# Editing a minibinder against an HNH nuclease domain-containing protein

The target is an HNH nuclease domain-containing protein from Hyphomicrobiales.

Target sequence: MDETTQRAVIEARRGQDRFRLNVETVEQPCRVTGVTDPRLLRASHIKPWRSCATSAERLGGNNGLLLCPNVDHLFDRGYISFHDDGRILVSPLVDATQIARLGISTAPQLNVVAFSARQATYLAFHRESVFLHGR

Starting binder, 84 residues: DEEFERRFVEFAEEQYDYLDRLWNELFDLADQMEEAARRGASAGEREELVRRGHSVLRRIAEVERRIHRAIRDFHAEVRRRANQ

All structures and binding effects described here are computed, and none has been measured.

## Around target R77 and the target's first helix

Design 1 carries D20→S, and one would expect it to bind far more weakly than the starting binder, which is the initial working design. D20, on the binder's first helix, forms a salt bridge with target R77. Serine is uncharged and cannot replace that pairing, which may explain why no reliable complex is predicted. The edit is dropped.

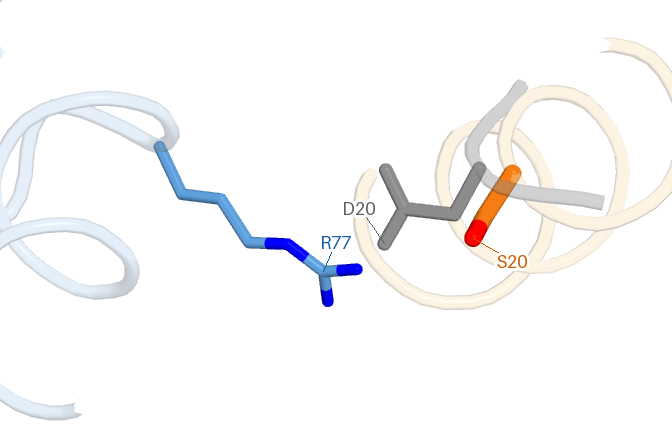
D20→S near target R77, with the variant laid onto the earlier pose; in the close-ups the old side chain is gray, the new one orange and target residues blue. These views use one predicted model apiece and draw its polar contacts as dashes; the description keeps to bonds found in a majority of the models.

For design 2, D17→Y+F27→A, the predicted binding verdict is strongly unfavorable. Binder D17 also pairs with target R77, while binder F27, farther along the same helix, rests against target A12, R13 and Q16. The edits remove a charge and a broad ring together, and either loss could leave the binder without a dependable placement. Neither is kept.

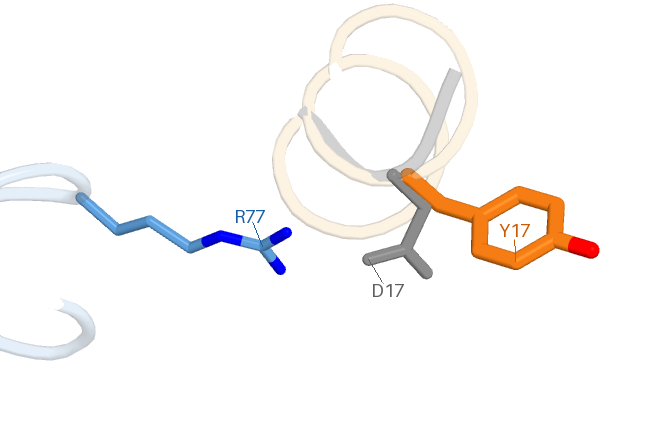
D17→Y beside target R77, with the variant laid onto the earlier pose.

With V9→I+V50→I applied in design 3, binding is predicted to be enhanced. Binder V9, on the first helix, only grazes target Y79 and L93, whereas I9 packs against L93. On the binder's second helix, I50 keeps the valine's contacts with target T5 and Q6, though not with D2. An extra carbon plausibly fills space while preserving hydrophobic character, but the two contributions cannot be separated. Both edits enter the working design.

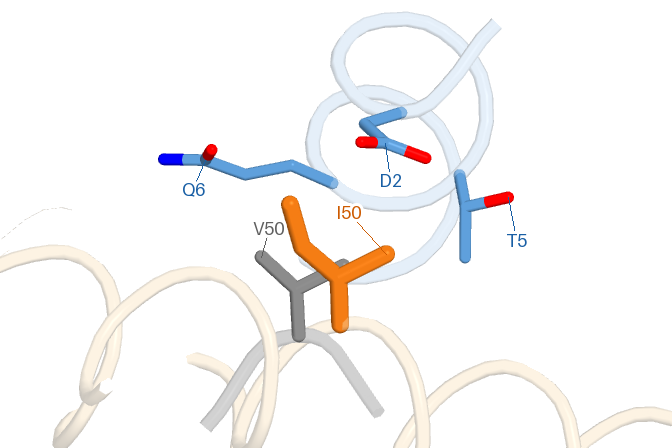
V50→I with target D2, T5 and Q6.

One would expect design 4, D20→Q+F27→I, to bind much more weakly than the new working design. Glutamine can form hydrogen bonds but lacks the charge that binder D20 offers target R77. Isoleucine lacks the flat face that binder F27 lays against target R13 and Q16. The complex becomes too uncertain to interpret, and the pair is discarded.

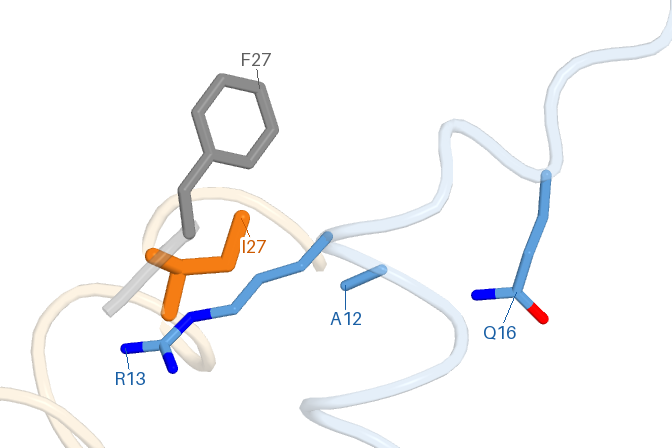
F27→I with target A12, R13 and Q16.

In design 5, D17→N+F27→Y, the computed verdict on binding is heavily unfavorable. Asparagine keeps the shape of binder D17 without its charge toward target R77, and tyrosine adds only a hydroxyl to the ring beside target R13 and Q16. Even so, no credible binding mode emerges, and the edits are dropped. Every edit at binder position 27 comes with the loss of an R77 salt bridge, so its own tolerance is unknown.

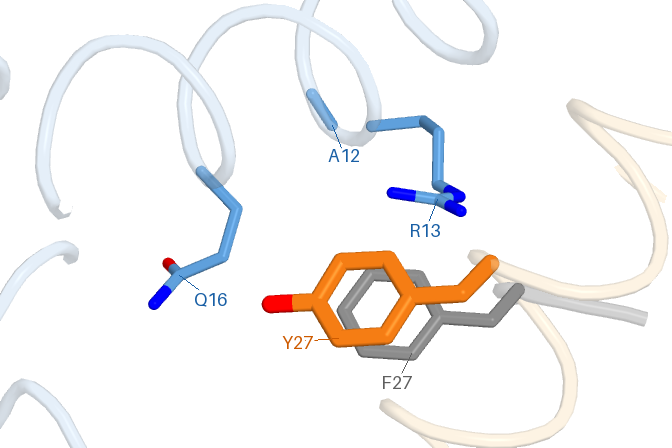
F27→Y with target A12, R13 and Q16.

With Y16→H in design 6, modelled binding is reduced. Like the tyrosine, histidine on the binder's first helix lies against target R77, but its smaller ring probably supports the arginine less well. Binder I60 gains packing with target R50, while binder D20 comes close to the like charge of target D76, a possible penalty. Y16 stays.

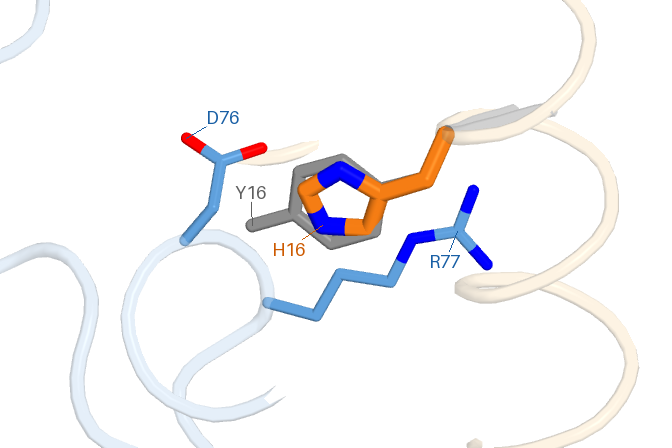
Y16→H with target D76 and R77.

## Target R50, Y79 and neighboring surfaces

Design 7 introduces E64→H and is expected to bind far more weakly than the working design. E64, on the binder's second helix, lies along target R50 and forms a salt bridge with it in the starting model. A mostly neutral ring may complement arginine less well than a flexible acid does. No trustworthy complex is obtained, and E64 is retained.

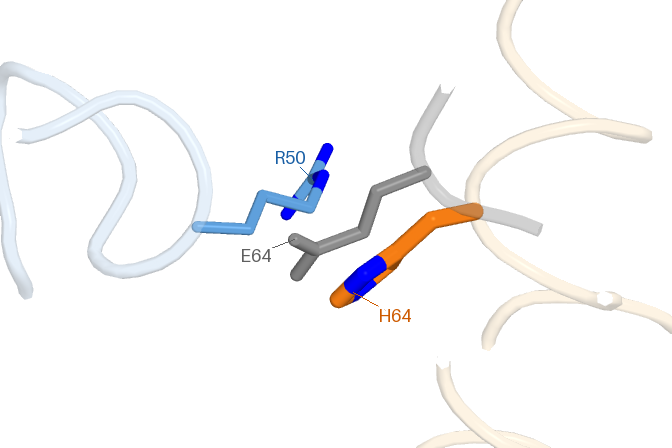
E64→H beside target R50.

For design 8, E13→Q+F74→Y, the binding prediction is sharply unfavorable. E13, on the binder's first helix, pairs with target R77 and both packs against and hydrogen-bonds to target Y79. F74, on the second helix, contacts target L93. Neutralizing the acid or putting a hydroxyl near the leucine could each be costly, but the model is too uncertain to distinguish them. Both edits are set aside.

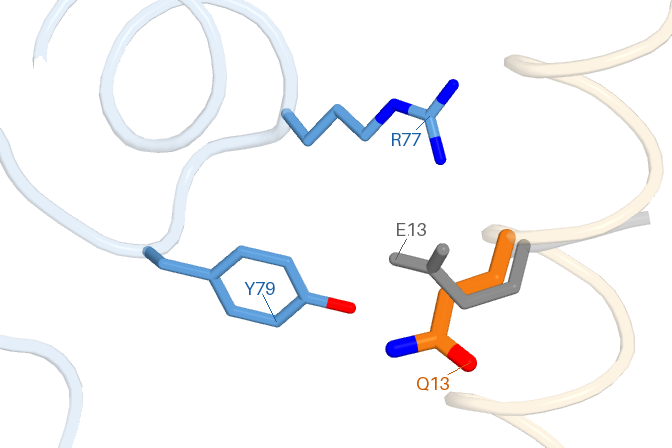
E13→Q with target R77 and Y79, the variant laid onto the earlier pose.

With H68→N applied in design 9, computed binding is enhanced. H68, on the binder's second helix, only brushes target S129, and the smaller asparagine just reaches target S51. Elsewhere, binder I9 gains packing against target Y79. The helices may settle more closely, although such light local contacts do not explain the gain. N68 joins the working design.

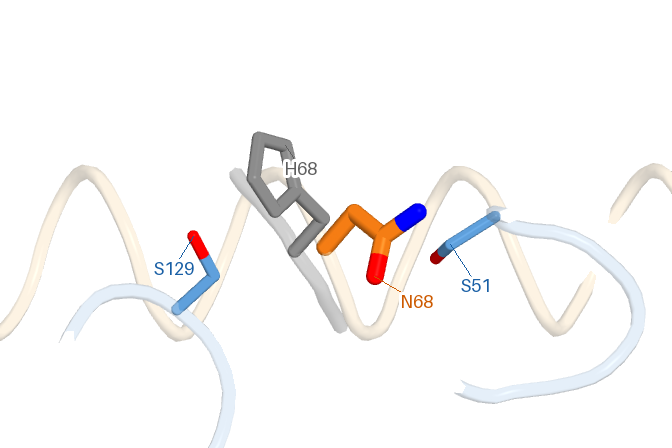
H68→N with target S51 and S129.

Design 10 applies E64→H in this new background, where one would expect much weaker binding than for the working design. Binder E64 still packs against target R50, and replacing it again leaves the binder's position unresolved. N68 evidently does not compensate, and the edit is dropped.

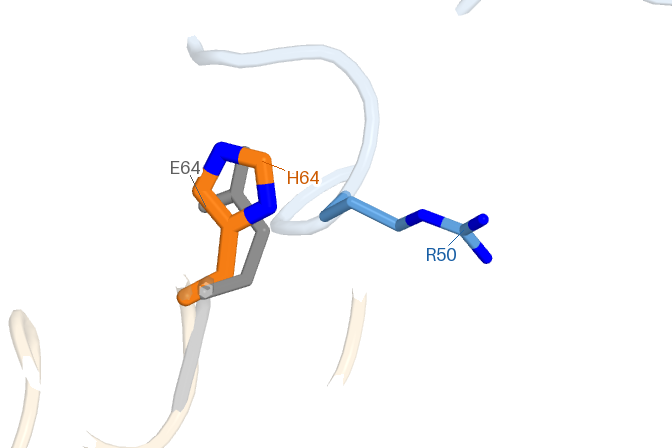
E64→H near target R50, with the variant laid onto the earlier pose.

For design 11, which revisits Y16→H, the modelled verdict is strongly unfavorable. This time the binder shifts, and histidine holds no consistent contact where tyrosine lay against target R77. The salt bridge from binder E5 to target R135 disappears, as does the packing of binder I9 on target L93. Together with design 6, this suggests that the larger ring helps seat the first helix. Y16 remains.

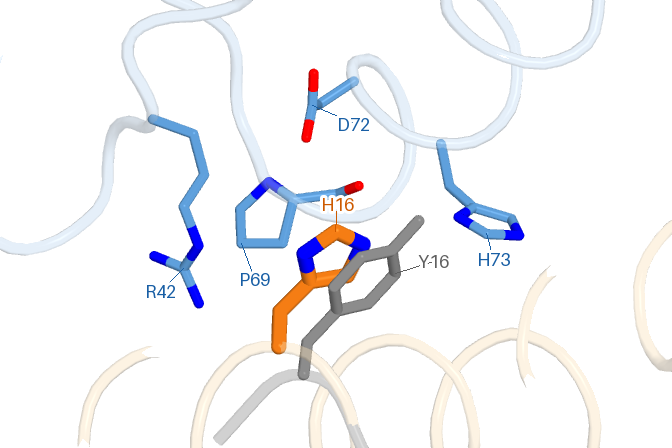
Y16→H with target R42, P69, D72 and H73, the old binder laid onto the new pose.

With I60→V+I71→V in design 12, predicted binding is greatly reduced, and the pair is discarded. Both positions lie on the binder's second helix, where I60 lightly contacts target R50 and I71 skims target S129, V130 and L132. Those contacts hardly account for the absence of a convincing complex. Valine's smaller size and lower helix propensity might instead unsettle the binder itself.

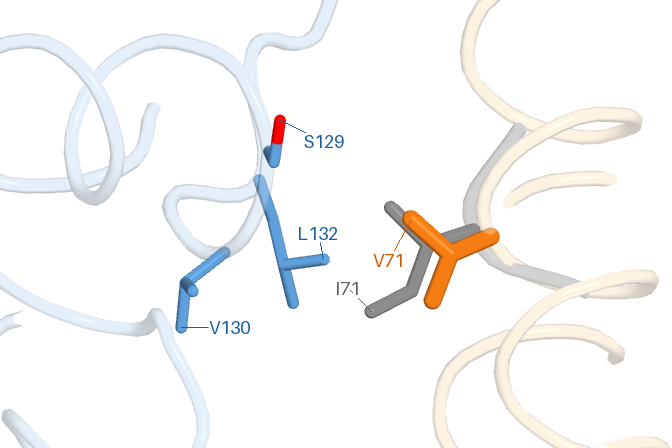
I71→V with target S129, V130 and L132, the variant laid onto the earlier pose.

One would expect design 13, A30→G+E64→H, to bind more weakly than the working design. A30, on the binder's first helix, fits against target V9 and R13, whereas glycine, lacking the methyl group, only grazes target V9 and I10. Binder H64 packs against target W49 as well as R50, so histidine can be accommodated here. Why this pair fares less poorly than E64→H alone is unclear. Neither edit is kept.

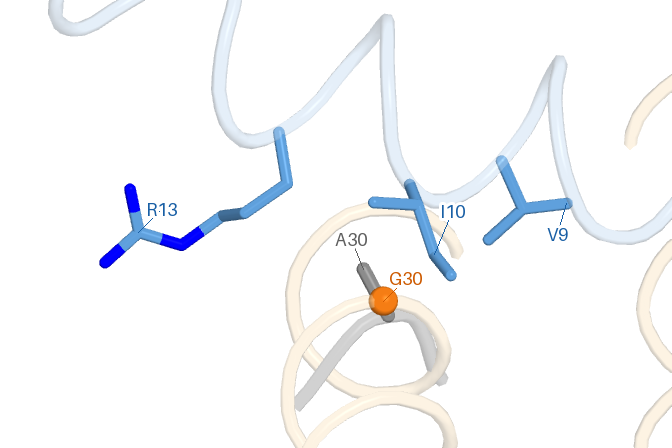
A30→G with target V9, I10 and R13.

## Target L93 and the C-terminal segment

For design 14, W23→K+F74→H, the predicted binding verdict is favorable. W23, on the binder's first helix, packs against target W49, while lysine makes no lasting contact. Binder H74 preserves the phenylalanine's packing on target L93 and adds a hydrogen bond to the backbone of target H133. A small polar ring seems suited to a site where a leucine adjoins exposed backbone.

Binder F8 also gains contact with target L93, and binder H75 hydrogen-bonds to the backbone of target E128. In exchange, binder E5 loses its salt bridge to target R135, and binder I50 loses its packing on target Q6. Neither edit can be credited alone, and both enter the working design.

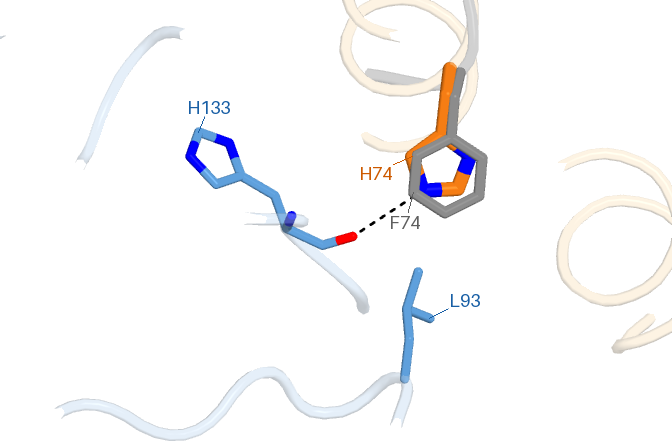
F74→H with target L93 and H133.

With D1→L applied in design 15, binding is expected to be roughly maintained. At the binder's N-terminus, a salt bridge with target R135 gives way to leucine packing on target L93, while binder I9 loses contact with target Y79. These changes appear to balance, and the working design keeps D1.

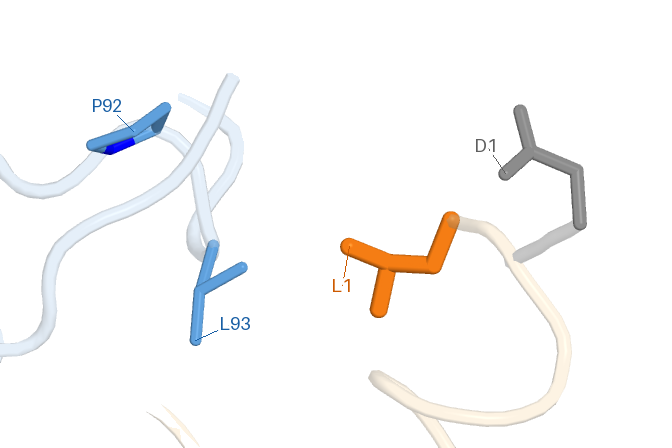
D1→L with target P92 and L93, the old binder laid onto the new pose.

Design 16 carries F8→W and is expected to bind far more weakly than the working design. F8, on the binder's first helix, spans target L93 and L132, but tryptophan holds only L132. Binder I9 also loses target Y79, although binder E5 regains its salt bridge with target R135. The larger ring probably disturbs a close hydrophobic fit, and the edit is dropped.

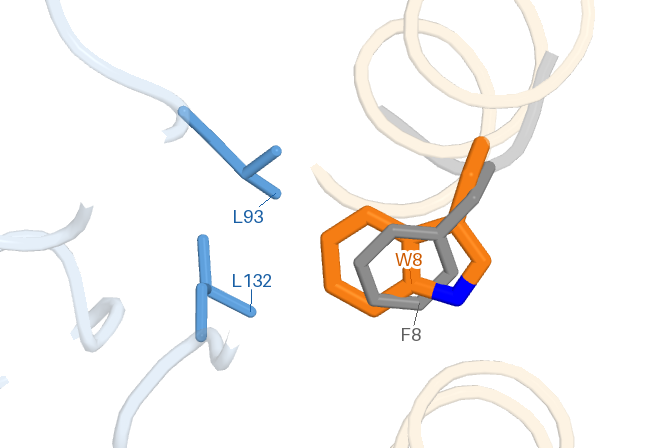
F8→W with target L93 and L132.

## The whole interface

Design 14 is the best overall, carrying V9→I+W23→K+V50→I+H68→N+F74→H. It is predicted to bind far better than the starting binder, with a confidently modelled interface.

Final sequence: DEEFERRFIEFAEEQYDYLDRLKNELFDLADQMEEAARRGASAGEREELIRRGHSVLRRIAEVERRINRAIRDHHAEVRRRANQ

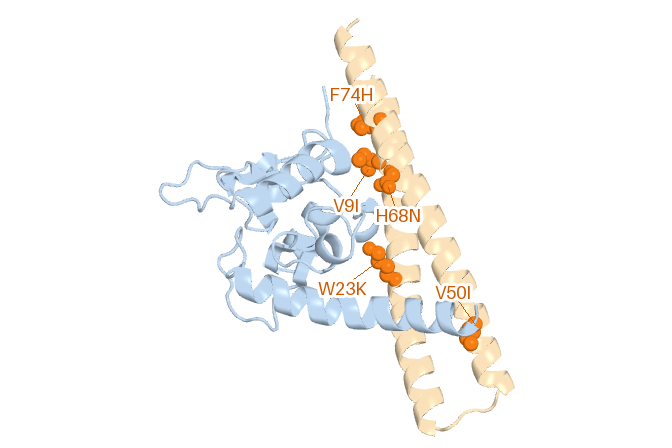
The final complex, with the target in pale blue, the binder in pale orange and side chains that differ from the start as orange spheres.

The predictions favor surrounding target R77 with the acids E13, D17 and D20 and the ring of Y16 from the binder. Every design that neutralizes one of these acids is predicted to bind far more weakly, although only position 20 is edited alone. Near target R50, they favor binder E64 over histidine, together with N68, which hydrogen-bonds to that arginine in the final model.

The surface formed by target Y79, L93 and L132 appears to prefer closely fitted hydrophobic side chains, supplied by binder F8 and I9. Beside it, binder H74 and H75 combine packing with hydrogen bonds to the target's C-terminal backbone. The target's first helix is covered by binder L26, F27, A30, M33, I50 and L57, with binder E34 pairing with target R14.

Binder position 1 accepts either aspartate or leucine, and the tryptophan at position 23 is dispensable, at least alongside H74. The predictions argue against removing negative charge around target R77, placing histidine at binder position 16 or 64, enlarging binder F8 to tryptophan, and shortening binder I60 and I71 together.